Q: What is the target, and where does the binder sit?

A: The target is a restriction endonuclease from Nocardiopsaceae, or possibly one domain of it. The site is mostly helical, with strands alongside. All structures and binding effects here come from computation, not measurement, and may be mistaken.

Q: The target sequence is: MGEPATQPSTDTLARPSRSDNSELARVLSAQLGIDLTPREFTLADGTRVGVDAADGNPPKLLVQCSPVQGQVKSAQRNKVIADAFKLSWLRDTHFPDARLLLVLGEPLARLFGRGAWLPSALASHGITVALVDEGQNVRMLDIGT

The starting design, a 63-residue minibinder with three helices, is: SEEEIREHKRHFRRFISDVPEEDRRESMRYYEELEREAIELLEENNGEGGFAYYLFEGRRRRQ

A model of the two together, with the target as the first chain:
């Protein structure tokens, strides 16, 4: 008789980032003492925009996450810039009292090394950065001047 | 609306205005790719959904 019909999963290697961000949102909630969940907002002009985490509607904290733990490439850098812009745009146009947080995987810390421009740009726009490691430990970066 | 698209681009230019020129040029190139994709998605959906939705959410669709 042939092999049993136990099918391997037909999944791809692509992992849904939403489930990864959900666990991270839970960890952030515990650490910050704020109930953070993925949210989608319908803006005054009818536009829908989602964020990886927020505390309510209207939000007082808006969060985008790139918890990548692998090698950093230009695509990850580009996503960080795009997420930063998204947060800044939402605050500037719709939620002026919201605080902004980017949560990045530890390997992305090289974007904040000596001579890097990104920390100054984020700080000038009021965006706070936190790093997360493989163990889901979160630490806030001090983007000092 | 073309005015909305132009306003978003102007906003992004201001967002990266403190960035050194070589990095600013790369960031603008990336934004223009996102903009192009967002416009294509708008046209595919007969203008429904809004430019900002496709600009911010289109790049996240892997599902």
């Amino acid at each position: 008789m042939g092999e049993p019909a136990t099918q391997p999963s037909t999944d791809t290697l692509a992992r849904p980032s939403r489930s990864d961000n959900s666990e991270l949102a839970r960890v952030l909630s515990a650490q910050l003492g704020i109930d953070l969940t993925p949210r989608e907002f319908t803006l005054a002009d009818g536009t829908r925009v989602g964020v990886d985490a927020a505390d309510g509607n209207p939000p007082k904290l808006l969060v985008q996450c790139s918890p990548v733990q692998g090698q950093v490439k230009s695509a990850q850098r580009n996503k960080v810039i795009a997420d930063a812009f998204k947060l800044s745009w939402l605050r500037d146009t719709h939620f002026p009292d919201a605080r902004l947080l980017l949560v990045l995987g530890e390997p992305l810390a090289r974007l904040f090394g000596r001579g890097a421009w990104l920390p100054s740009a984020l700080a000038s726009h009021g965006i706070t950065v936190a790093l997360v490691d493989e163990g889901q430990n979160v630490r806030m970066l001090d983007i000092g001047t | 609306s073309e005015e909305e698209i132009r306003e978003h681009k102007r906003h992004f230019r201001r967002f990266i205005s403190d960035v050194p020129e070589e990095d600013r040029r790369e960031s603008m190139r990336y934004y223009e790719e996102l903009e192009r994709e967002a416009i294509e998605l708008l046209e595919e959906n007969n203008g429904e959904g809004g430019f900002a939705y496709y600009l911010f959410e289109g790049r996240r669709r892997r599902q």

Each round mutates the incumbent, the best design so far. What comes of F56M, in helix 3?

A: Predicted affinity is lower. Binder Phe56 lies against target Val49, Phe85, Lys86 and Trp89. Methionine loses Val49, suggesting that the broad ring fills this space better than a flexible chain.

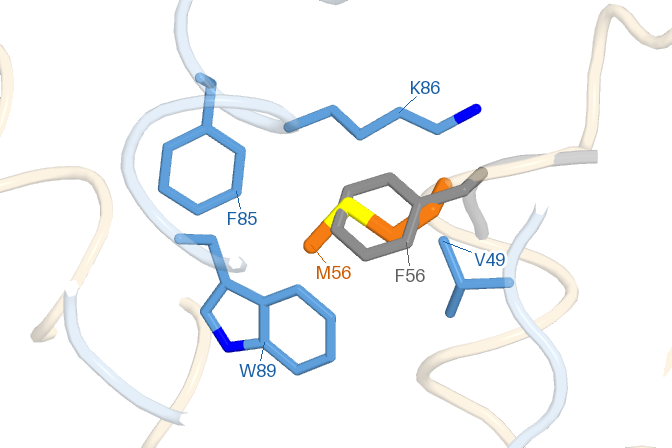
F56M beside target Val49, Phe85, Lys86 and Trp89, with the old side chain gray, the new one orange and target residues blue. Each close-up shows one of several predicted models, with close polar atoms joined by dashes; the discussion ignores those that don't recur across predictions.

Q: What about D23T with E26Q, in helix 2?

A: The pair is about level by the score and is not kept. Binder Thr23 still touches target Trp117, but loses aspartate's hydrogen bond to it and the salt bridge to target Arg77. Binder position 26 only grazes that arginine either way. Those polar bonds appear dispensable here.

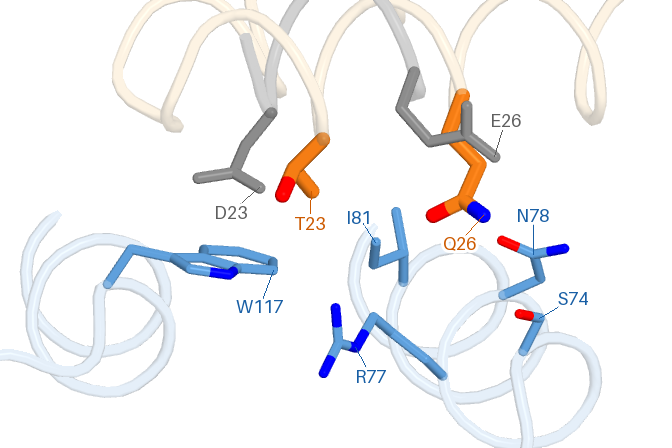
D23T and E26Q near target Arg77, Asn78 and Trp117.

Q: And R13E, in helix 1?

A: Predicted affinity is essentially unchanged, so the incumbent stays. Neither side chain keeps contact with the target, which may be why reversing the charge matters little.

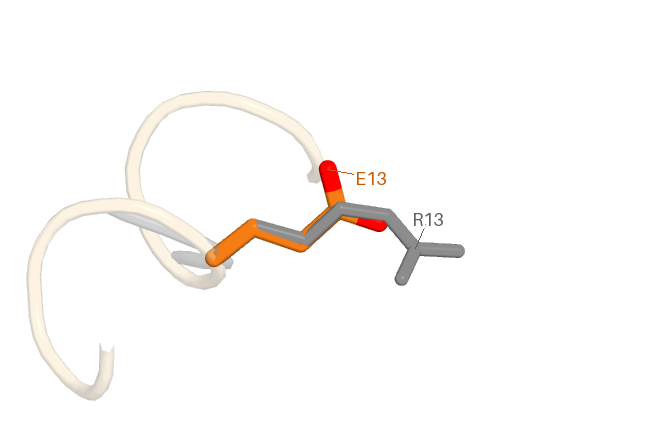
R13E, with no target residue close enough to draw.

Q: How does A52F fare, in helix 3?

A: It is strongly disfavored by the calculation. Binder Ala52 rests against target Trp89, and with phenylalanine the binder cannot be placed reliably. A space that suits a methyl group probably has no room for a ring.

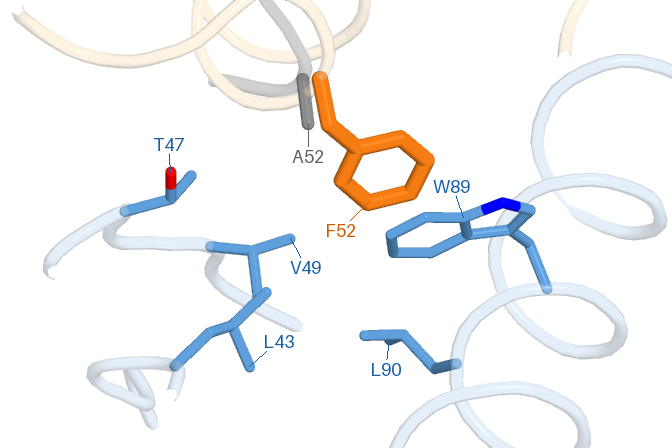
A52F among target Leu43, Val49, Trp89 and Leu90.

Q: What does F56I do?

A: The design is far less likely to bind, by the model. No dependable pose replaces the one with binder Phe56 against target Phe85 and Trp89. Isoleucine branches near the backbone and may fit this space even less well than methionine.

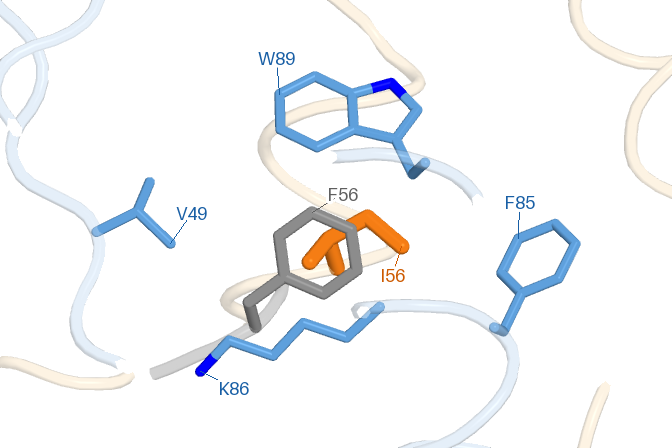
F56I beside target Val49, Phe85, Lys86 and Trp89.

Q: Suppose F56M comes with F12I, in helix 1?

A: That is far inferior by the score. Binder Phe12 normally covers target Ile81 and Phe85, and the double mutant's placement is uncertain. Since F56M alone costs less, losing the second ring seems to add to the damage.

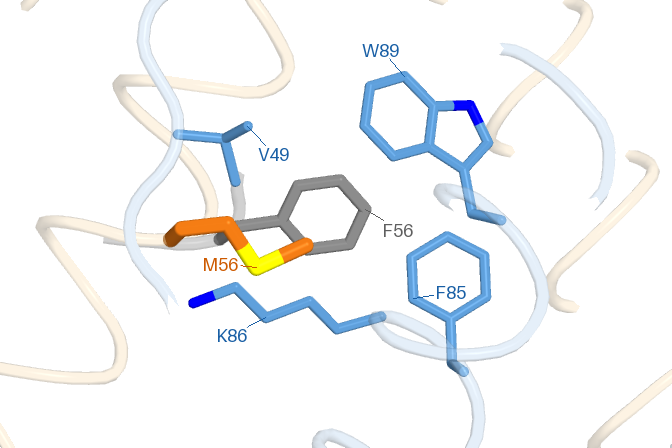
F56M, one of the pair, with target Val49, Phe85, Lys86 and Trp89.

Q: What happens with E2R, at the start of helix 1?

A: Predicted affinity is higher, and this becomes the incumbent. Neither residue holds a target contact. Elsewhere, binder Glu26 gains a salt bridge to target Arg77, but the contacts offer no direct explanation.

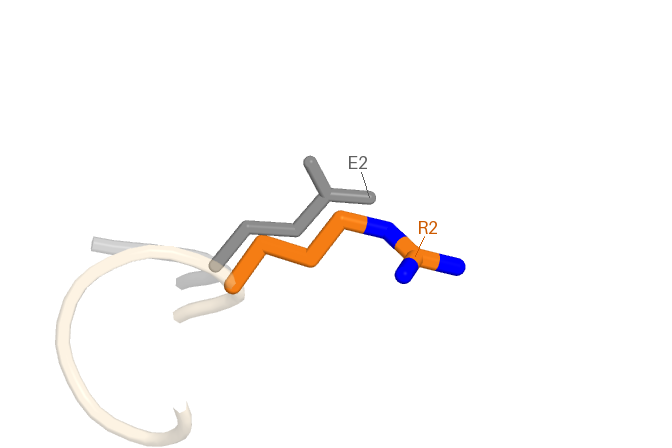
E2R, with no target residue near enough to show.

Q: With Arg2 in place, what about L55Y in helix 3?

A: It is favored by the calculation and carried forward. Leucine hardly reaches target Phe85, whereas tyrosine packs against it. The binder shifts, bringing its His8 onto that ring too, while its Glu26 loses the salt bridge and its Arg60 leaves the like-charged target Lys79. Fuller burial of the ring plausibly explains the gain.

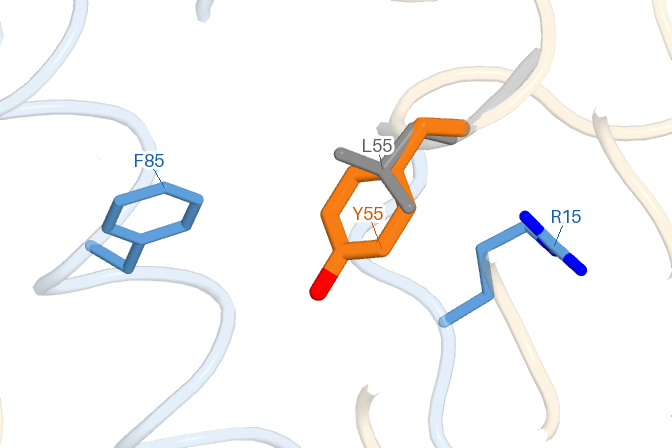
L55Y with target Arg15 and Phe85.

Q: How do F12L and E57D, in helices 1 and 3, do together?

A: Predicted affinity is much lower. Binder Leu12 keeps target Phe85 but loses Ile81, while binder Asp57 retains glutamate's bonds to target Lys86 and the Gly50 backbone. The pose moves, and despite new contacts elsewhere, binder His11 and Phe15 lose their hydrogen bonds to target Asp92 and His125. Neither mutation can be blamed alone.

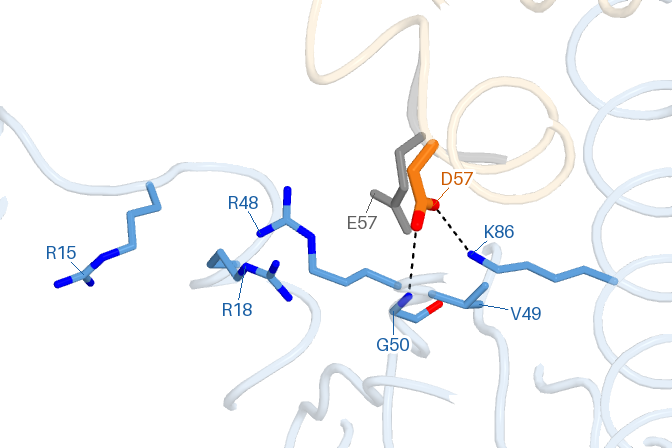
E57D near target Arg48, Gly50 and Lys86.

Q: And G49L, in the loop before helix 3?

A: It is inferior by the score. Leucine adds a contact with target Arg48 where glycine has none, so contacts do not explain the loss. The loop may need glycine's backbone freedom.

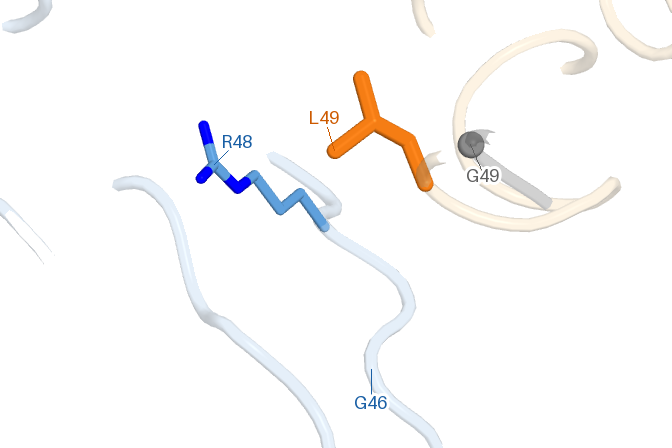
G49L beside target Gly46 and Arg48.

Q: What of A52S with E57F, both in helix 3?

A: By the model, this design is much less likely to bind, and its pose is unresolved. Serine puts a polar group where alanine meets target Trp89, and phenylalanine cannot make glutamate's salt bridge to target Lys86. Their separate effects are unknown.

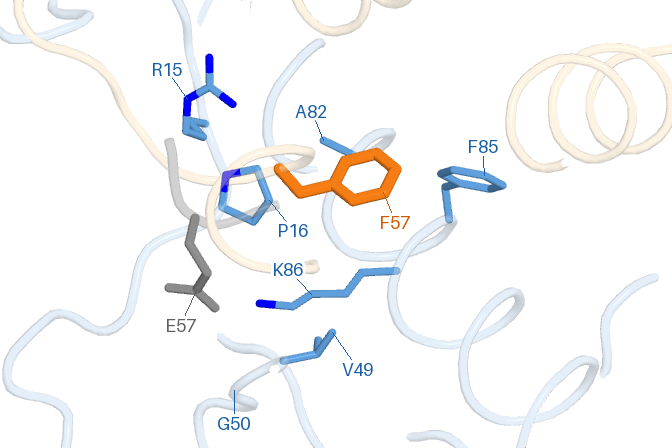
E57F, laid onto the earlier design's pose, near target Gly50, Phe85 and Lys86.

Q: How does H11K turn out, in helix 1?

A: The calculation has no real preference, and histidine stays. It touches target Phe85, Trp89 and Asp92 and hydrogen-bonds to the aspartate. Lysine keeps only Phe85, so the other contacts seem to add little.

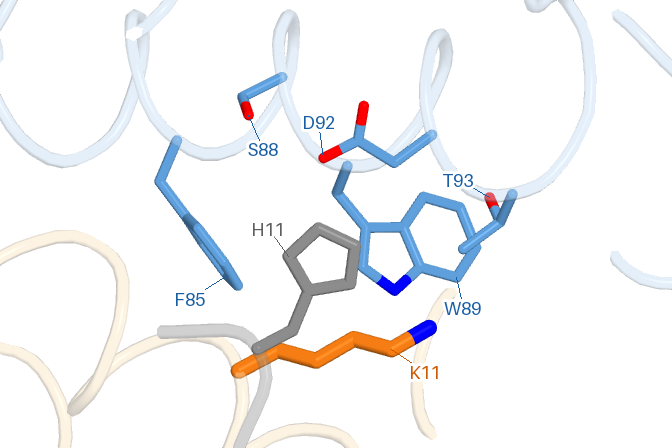
H11K with target Phe85, Trp89 and Asp92.

Q: What about V19F, in the loop after helix 1, together with E57R?

A: The pair is superior by the score and joins the incumbent. Binder Val19 touches only target Trp117, while Phe19 also reaches Ile81 and Ala121. Binder Arg57 gives up the bonds to target Gly50 and Lys86, and as the pose shifts, binder Phe12 leaves target Ile81. Wider hydrophobic coverage is a plausible cause, though neither mutation is tested alone.

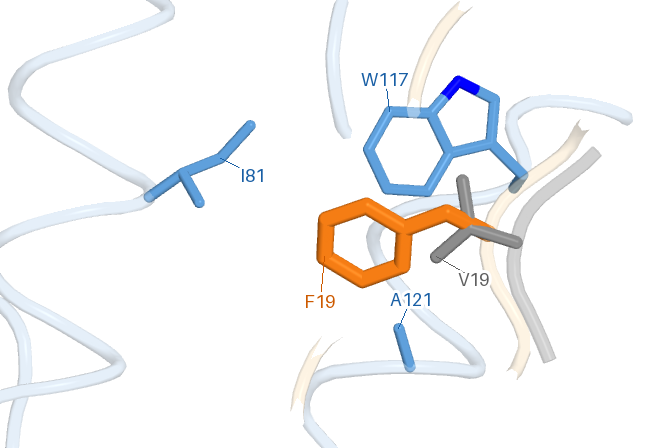
V19F beside target Ile81, Trp117 and Ala121.

Q: And L42M, in helix 2?

A: Predicted affinity holds about steady, and leucine remains. Neither side chain engages the target, and their similar greasy character probably suits the binder equally.

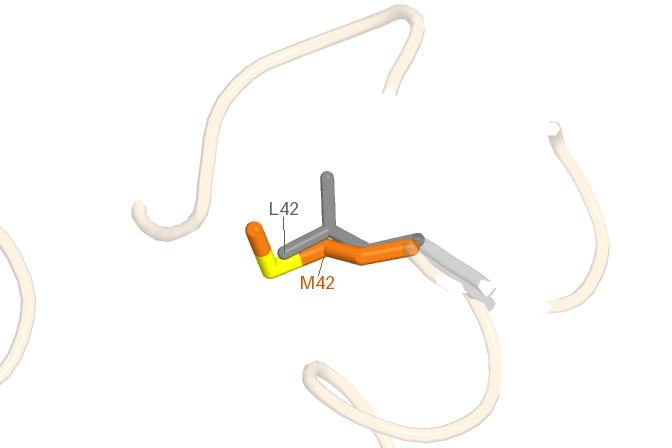
L42M, with no target residue within drawing range.

Q: What follows from F15N in helix 1 with Y31V in helix 2?

A: They are heavily disfavored by the calculation, which finds no trustworthy pose. Binder Phe15 nestles among target Ala84, Phe85, Ser88 and His125, whereas binder Tyr31 only brushes Phe85. That makes F15N the likelier cause, though this round cannot separate them.

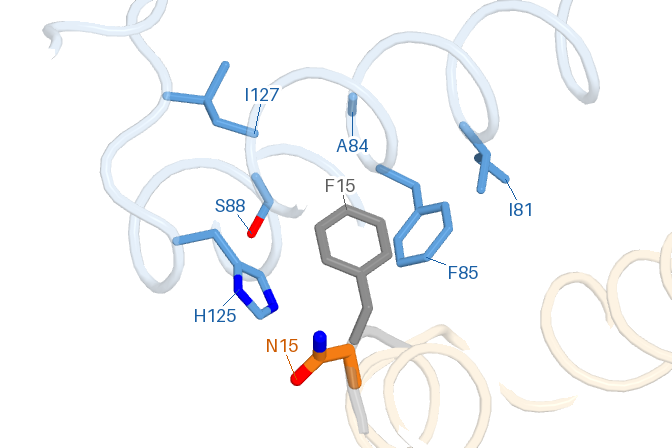
F15N, overlaid on the earlier design's pose, among target Ala84, Phe85, Ser88 and His125.

Q: How about R29P, in helix 2?

A: The model makes it less likely to bind. Neither residue has a lasting target contact, but proline may distort the helix. Nearby, binder Glu26 loses a hydrogen bond to target Asn78, although binder Asp18 gains one to target His125.

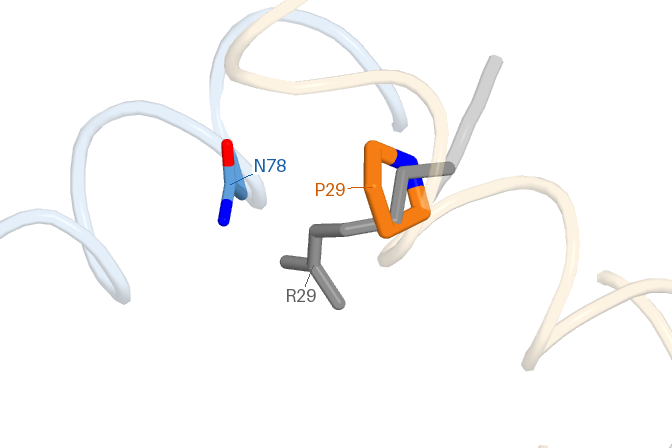
R29P with target Asn78.

Q: And F15R, in helix 1?

A: Predicted affinity is far lower, with no reliable placement. Arginine brings a charge where phenylalanine packs against target Ala84 and Phe85. Along with the asparagine variant, this suggests a pocket that needs a nonpolar occupant.

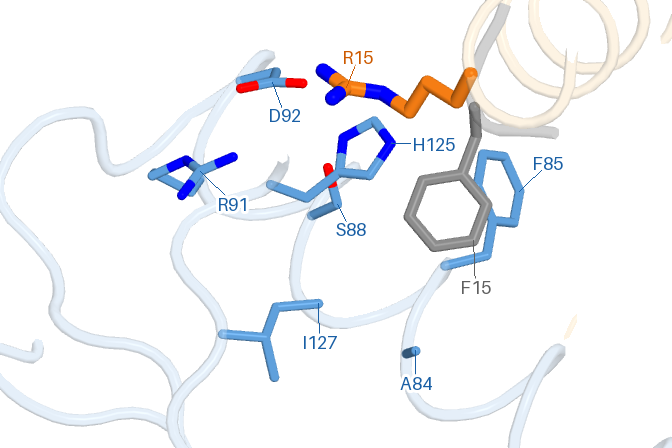
F15R, set onto the earlier design's pose, near target Ala84, Phe85, Arg91 and His125.

Q: Which design is best overall?

A: The one carrying E2R, V19F, L55Y and E57R, which is far superior to the start by the score and has a confidently predicted interface. Its sequence is: SREEIREHKRHFRRFISDFPEEDRRESMRYYEELEREAIELLEENNGEGGFAYYYFRGRRRRQ

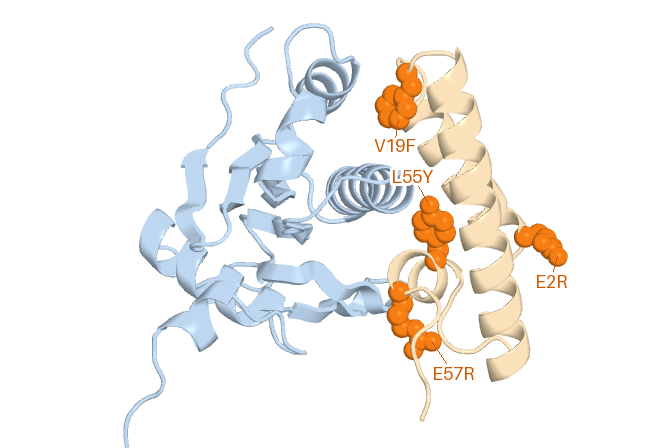
The final complex, with the target pale blue, the binder pale orange and side chains that differ from the start as orange spheres.

Q: So what does this target want from a binder?

A: The predictions favor aromatic packing around target Phe85, supplied by binder Phe12, Phe15, Tyr55 and Phe56, with a small Ala52 against target Trp89. They also favor binder Phe19 across target Ile81, Trp117 and Ala121, at least when paired with binder Arg57, and binder Arg2 for unclear reasons. The polar bonds from binder positions 11, 23 and 57 look more negotiable. On the binder, the predictions argue against polar residues at 15, aliphatic replacements at 56, bulk at 52, leucine in place of Gly49 and proline within helix 2.